The target was a glutaredoxin domain-containing protein from Bacillota, possibly a single domain of it. Its site spanned strands, loops and a little helix, mixing hydrophobic and acidic side chains.

Target sequence: MKLIMYGTEICPDCVKAKEALMNSKDIELDYRNITDNTATLKEFLSYRDHDELFTQVKEDGRIGIPFFILEDGTKTLEISDFILLDTIEDDNTKNSCSIDGKGHC

Starting nanobody: QVQLQESGGGLVQAGGSLRLSCAVSGISFSLSLMYWYRQAPGKQRELVAIIDITGLTRYADSAKGRFTISRDNTKNTVYLQMDNLKPEDTAVYYCNAYRRGTHYWGQGTQVTVSS

Predicted structure:
């Protein structure tokens, strides 16, 4: 299945999400690095500026990455909406929130 | 309208096997996380197995090594293969789909394991 991800290599949550998705042979990842060029950044900002998904993101002063668009066009900021969280480290480390959908980038 | 229909339950002797199926309609099955839960009489409903959209699986300790969750996106169906069944596996088994912040439940199928 095809999956679009907006992120950047300087965001640790994005790096972890990218690695998890690239290790799946059932996912065709279209990774779009918003720090590669202004065209990609503008593409991401067109979603961030207009989609209601980002209302709380903007109020909190966050970027809104990693950002995922699923094969049917569904948009989410939460990798936990479609990826198992138990491969994300959680062995009594309650503050580990990166890939569990608590990303703050 | 979202529908989850479990099947494959029944009566089986200890050491036997059953395969549960859950057919899903009304949502994008291939983009849903799929769960099996069970509830024995007088007990709280408990997680048995999870399968995500990439095919990664997670099992409760009581199911590891005996139960296998799988999915067929061409049939919009999730399966639970249950091997080496024990009387303590007797329960109503529920299919659950998670999509876009909502959990959808089936009506359940009874599994009874006799000694």
């Amino acid at each position: 299945m095809k999956l679009i991800m907006y992120g950047t290599e300087i965001c640790p949550d994005c790096v972890k999400a990218k690695e998890a998705l690239m290790n799946s042979k059932d996912i065709e990842l279209d990774y779009r690095n918003i720090t590669d060029n202004t065209a990609t950044l503008k593409e991401f900002l067109s979603y961030r500026d207009h989609d209601e998904l980002f209302t709380q993101v903007k109020e909190d002063g966050r970027i809104g990455i990693p950002f995922f668009i699923l094969e049917d066009g569904t948009k989410t900021l939460e990798i936990s909406d479609f990826i198992l969280l138990d491969t994300i480290e959680d062995d009594n480390t309650k503050n580990s929130c990166s890939i569990d959908g608590k990303g703050h980038c | 309208q979202v529908q989850l229909q479990e099947s494959g339950g029944g009566l089986v002797q200890a050491g036997g096997s059953l395969r549960l199926s859950c057919a899903v309609s009304g949502i994008s099955f291939s983009l849903s996380l799929m769960y099996w839960y069970r509830q024995a009489p007088g007990k709280q409903r408990e997680l048995v197995a999870i399968i995500d959209i990439t095919g990664l699986t997670r099992y409760a300790d009581s199911a590891k090594g005996r139960f296998t969750i799988s999915r067929d996106n061409t049939k919009n169906t999730v399966y639970l293969q249950m091997d080496n069944l024990k009387p303590e596996d007797t329960a109503v088994y529920y299919c659950n789909a998670y999509r876009r912040g909502t959990h959808y439940w089936g009506q359940g199928t009874q599994v009874t394991v006799s000694s």

All structures, and all gains or losses in binding, were computed rather than measured. Each step modified the reference, meaning the best design so far. Residues belong to the nanobody unless marked as the target's.

The first step combined S30->G, I53->P and Y98->N. In CDR1, S30 had grazed target M1. In CDR2, I53 had packed against target M1 and F82, sharing a backbone hydrogen bond with the latter, and in CDR3, Y98 had hydrogen-bonded to target D81. Predicted affinity fell sharply, and no reliable pose emerged. Proline cannot donate a backbone hydrogen bond, which may have contributed.

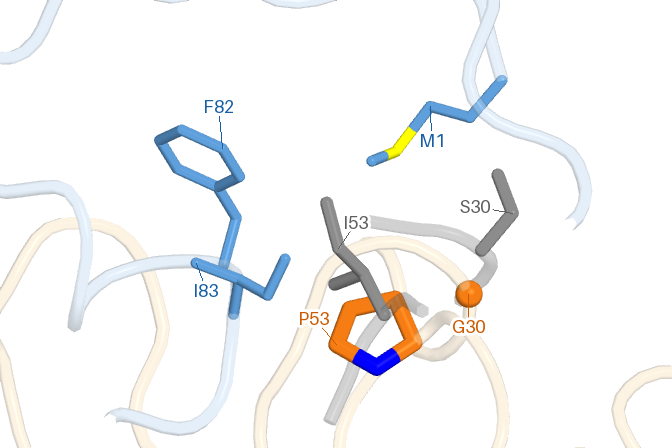
I53->P and S30->G near target M1, F82 and I83, with old side chains gray, new ones orange and target residues blue. In every panel, a dashed line is a polar contact in that particular model; some don't hold up in repeat predictions, and the text doesn't count them.

Next came I53->V with R100->I, whose CDR3 arginine had rested on target T74. The variant was expected to be a stronger binder and became the reference. V53 kept the isoleucine's contacts, while I100 reached target T74, T76 and D81. The pose shifted, and the losses included a salt bridge from R58 to target D86. Broader CDR3 packing may have compensated, though neither mutation was tested alone.

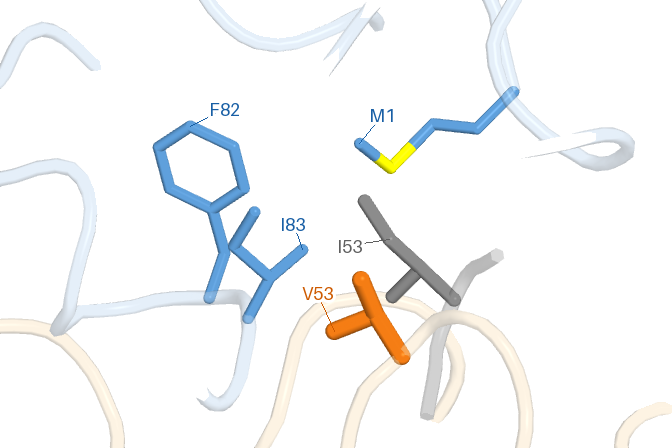
I53->V beside target M1, F82 and I83.

In CDR1, L31->S was paired with S32->T. L31 had lain against target M1, E71 and D72, whereas S32 had no steady partner. Predicted affinity decreased. S31 only brushed the target and T32 stayed unengaged, although S28 gained contact with target D72. Serine was probably too small to replace the leucine's packing.

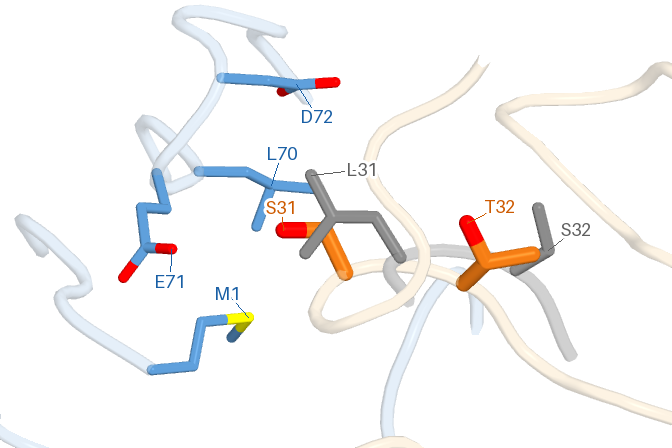
L31->S and S32->T with target M1, L70, E71 and D72.

V53->Y and T54->N changed neighbors in CDR2, the valine on target M1 and F82 and the threonine then on target D26 and I27. The pair was predicted to destabilize the complex greatly. There was no dependable pose to inspect, but tyrosine may have been too bulky beside the backbone hydrogen bond.

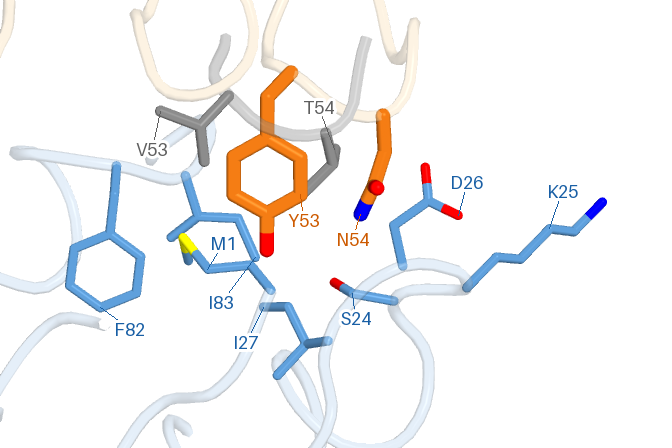
V53->Y and T54->N among target M1, D26, I27 and F82.

S32->L, V53->I and I100->G followed, altering the unengaged serine, the valine on target M1 and F82, and the isoleucine on target T74, T76 and D81. A much weaker binder was expected. L32 found no partner, I53 added target I83, G100 scarcely reached target D81, and Y98 lost its hydrogen bond. Since isoleucine had fitted at 53 before, a stripped, more flexible CDR3 seemed the likelier cause.

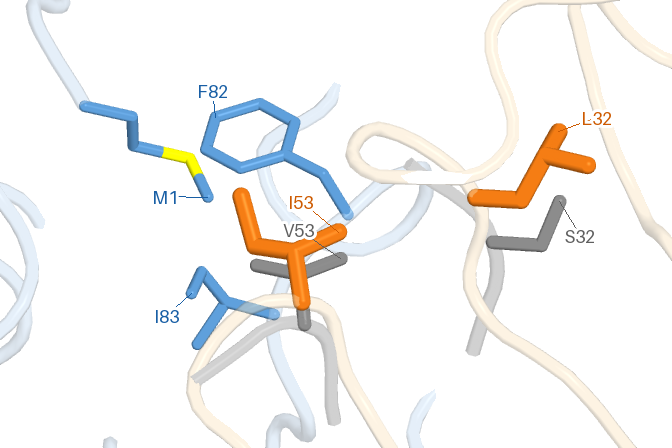
V53->I and S32->L with target M1, F82 and I83.

Another step introduced L31->T, I50->V and I100->P. L31 had covered target M1, E71 and D72, I50 in CDR2 had touched target L84, and I100 had spanned target T74, T76 and D81. Predicted affinity increased, and all three were carried forward. T31 packed against target M1, L70 and D72 and hydrogen-bonded to that aspartate. V50 retained target L84, P100 retained target T74 and D81, and S28 and L33 gained contacts. Threonine's methyl and hydroxyl plausibly suited this mixed patch, and proline may have stiffened CDR3, but their contributions were not separated.

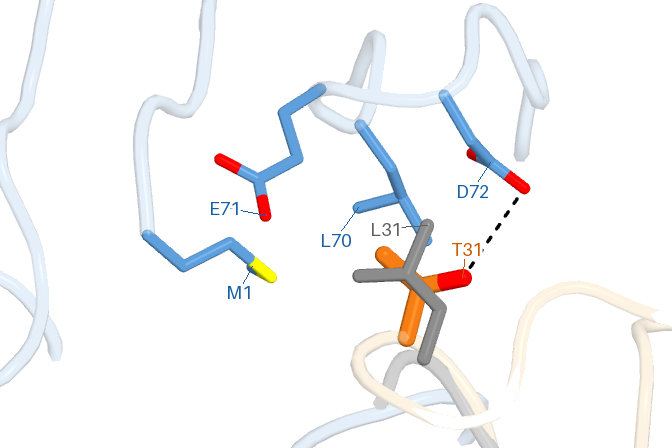
L31->T beside target M1, L70, E71 and D72.

Within CDR3, Y98->W accompanied R99->S. Y98 had hydrogen-bonded to target D81, while R99 had formed a salt bridge with target D72 and a hydrogen bond with target T74. Predicted affinity dropped steeply. W98 preserved the tyrosine's interactions, but S99 made no lasting contact, suggesting that the missing arginine was the main cost.

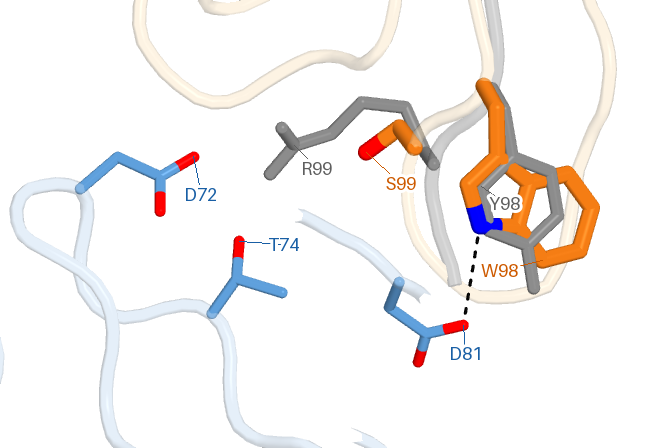
Y98->W and R99->S with target D72, T74 and D81.

S28->Y, D52->N and V53->L came together. S28 had touched target D72, and V53 target M1 and F82. D52, in CDR2, had packed against target I83 and L84 and hydrogen-bonded to the latter's backbone. The variant was expected to bind far more weakly and could not be placed reliably, leaving the responsible mutation unclear.

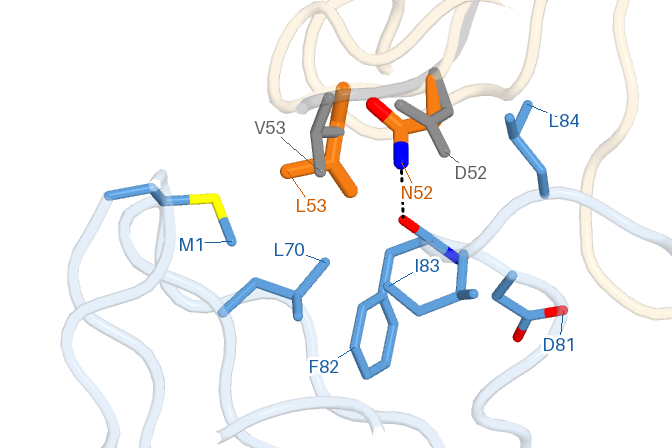
V53->L and D52->N near target M1, F82, I83 and L84.

T54->G and L56->A shortened two CDR2 side chains, which had lain on target S24 and I27 and on target L84, respectively. They were predicted to stabilize the complex and entered the reference. A56 hardly met target L84, but G54 formed a new backbone-to-backbone hydrogen bond with target D26. Glycine can adopt conformations that threonine disfavors, which may have allowed this approach, although alanine's share remained unknown.

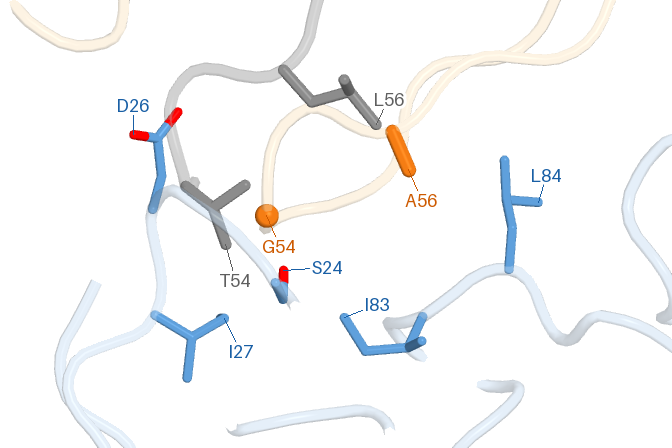
T54->G and L56->A with target S24, D26, I27 and L84.

R58->V was then combined with Y98->L. R58, in CDR2, had leaned on target L84 and hydrogen-bonded to the backbone of target L85, and Y98 had bonded to target D81. A large decrease in predicted affinity followed. Both replacements still packed, but neither side chain could hydrogen-bond, so packing alone was apparently insufficient at one or both positions.

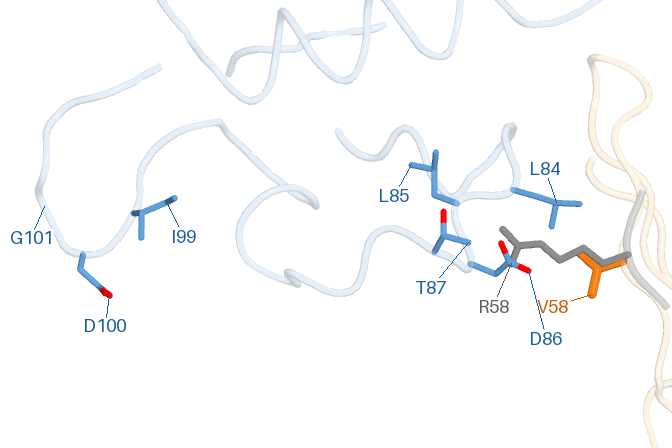
R58->V near target L84, L85 and D86.

R99->Y and H103->T replaced the arginine paired with target D72 and a CDR3 histidine lacking steady contacts. The design was expected to be a much weaker binder. Y99 hydrogen-bonded to target D72 and T74, and T103 remained uninvolved. As with serine earlier, the salt bridge was gone, suggesting that neutral hydrogen bonds could not substitute for positive charge.

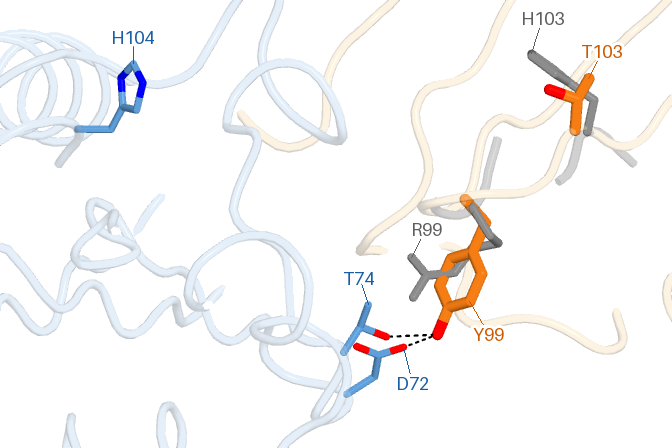
R99->Y and H103->T with target D72, T74 and H104.

V50->I and D52->S altered two residues on target L84, whose backbone D52 had also bonded. The complex was predicted to be strongly destabilized. Packing persisted, but that hydrogen bond vanished, as did the one between G54 and target D26. Isoleucine had been accommodated at 50 before, so the likelier explanation was that aspartate helped position CDR2.

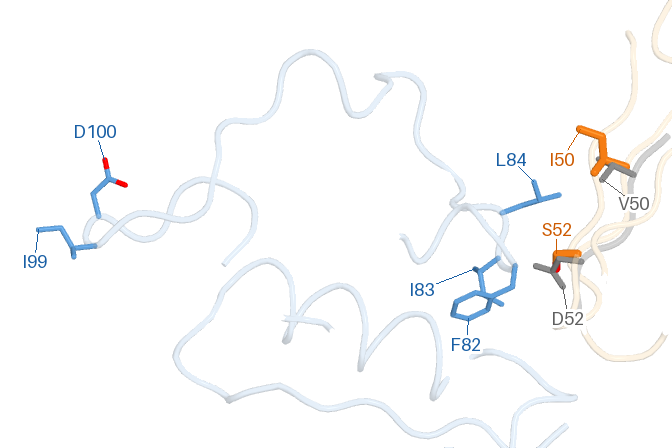
D52->S and V50->I beside target F82, I83 and L84.

S28->D and D52->N changed the serine next to target D72 and the aspartate bonded to target L84. Predicted affinity decreased greatly, with no trustworthy pose. D28 might have repelled target D72, and neutral asparagine might have accepted the backbone hydrogen bond less well.

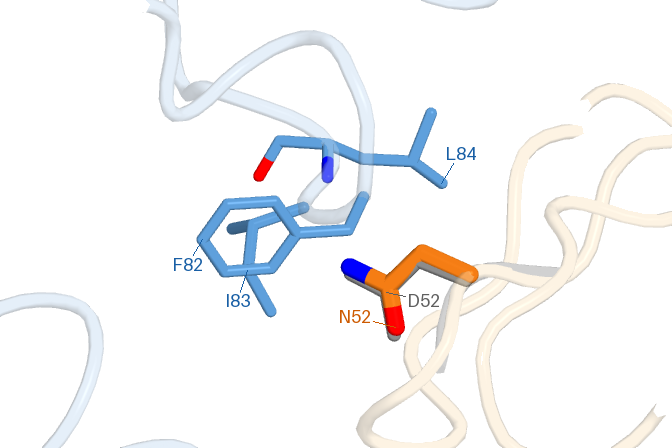
D52->N, laid onto the reference pose, near target F82, I83 and L84.

Y35->N, at a CDR1 position without steady contact, was tried with D52->Y, at the aspartate against target I83 and L84. Far weaker binding was expected, and no convincing arrangement was found. A large ring probably could not reproduce the aspartate's close backbone contact, though losing Y35 could also have disturbed the nanobody itself.

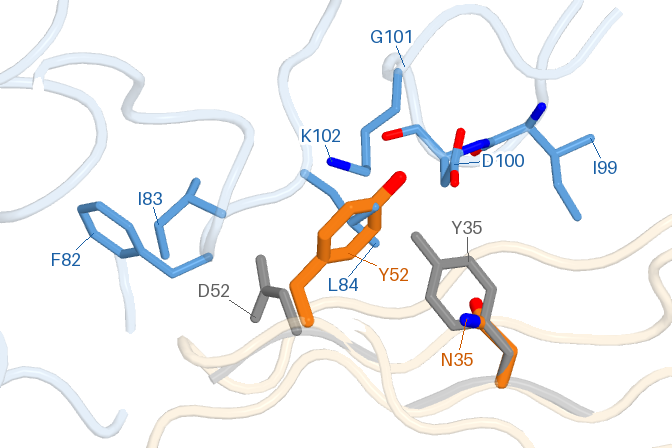
D52->Y and Y35->N, laid onto the reference pose, with target F82, I83 and L84.

The next mutations were L33->F, G54->Q and R58->E. L33, in CDR1, had packed against target D81 and F82, while G54 and R58 had bonded to the backbones of target D26 and L85. Together they were predicted to destabilize the complex severely. Without a reliable pose, crowding and repulsion from the acidic surface were only possibilities.

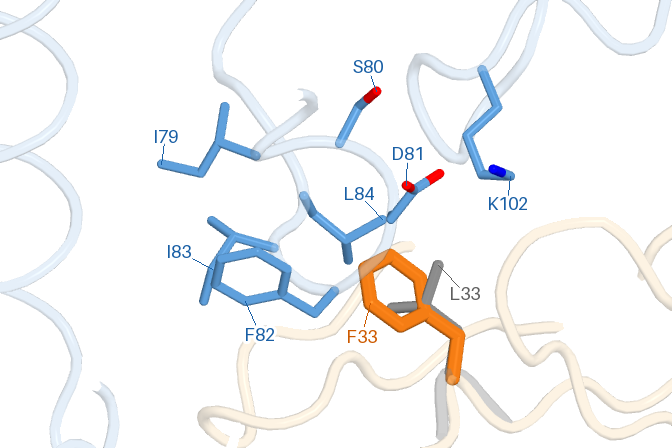
L33->F, laid onto the reference pose, near target S80, D81 and F82.

R58->F and P100->E exchanged the arginine at target L84 and L85 and the proline on target T74 and D81. Predicted affinity fell substantially. In a shifted pose, F58 merely skimmed target L84, E100 kept only target T74, S30 lost a hydrogen bond to target E71, and L33 left target D81. The arginine's lost bond and an added negative charge near target D81 may both have mattered.

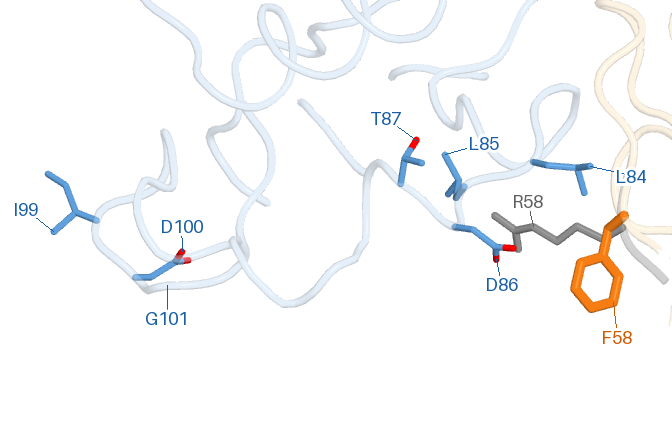
R58->F beside target L84, L85 and D86.

G55->E, at a CDR2 glycine that had grazed target D26, was joined by R58->Y, at the arginine bonded to target L85. A weaker binder was expected. E55 sat close to the like-charged target D26, G54 lost its bond there, and Y58 made only glancing contact with target L84. Repulsion and lost backbone bonds were plausible causes.

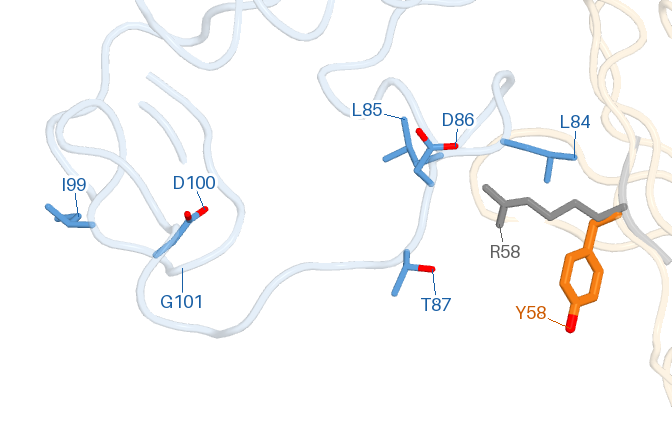
R58->Y with target L84, L85, D86 and T87.

The best design therefore carried L31->T, I50->V, I53->V, T54->G, L56->A and R100->P. It was expected to be a far stronger binder than the starting nanobody, and its interface was modelled with confidence.

Final sequence: QVQLQESGGGLVQAGGSLRLSCAVSGISFSTSLMYWYRQAPGKQRELVAVIDVGGATRYADSAKGRFTISRDNTKNTVYLQMDNLKPEDTAVYYCNAYRPGTHYWGQGTQVTVSS

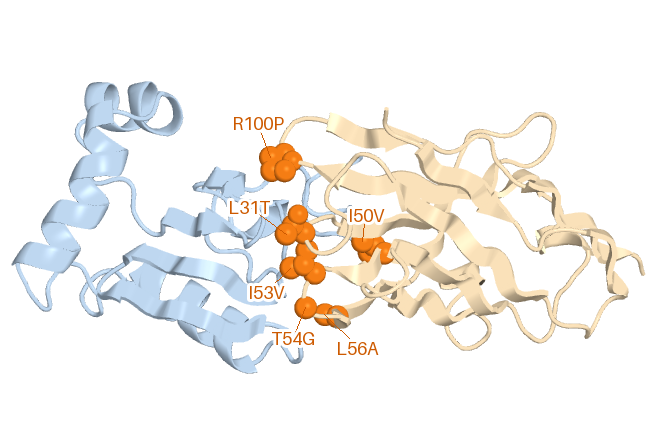
The whole final complex, with the target pale blue, the nanobody pale orange and side chains differing from the start as orange spheres.

Because mutations always came in groups, the preferences at single positions remained inferences. The predictions favored a CDR2 that hydrogen-bonded to the target's backbone: aspartate at 52 for target L84, a compact beta-branched residue at 53 for target F82, glycine at 54 for target D26 and arginine at 58 for target L85. Small aliphatic residues sufficed at 50 and 56.

Elsewhere they favored threonine at 31 and a positive arginine at 99 for target D72, an aromatic hydrogen-bond donor at 98 for target D81, and nonpolar packing from leucine at 33 and proline or isoleucine at 100. They disfavored replacing D52, R58 or R99, putting proline, leucine or tyrosine at 53, shrinking 31 to serine or 100 to glycine, and adding acidic side chains beside the target's aspartates.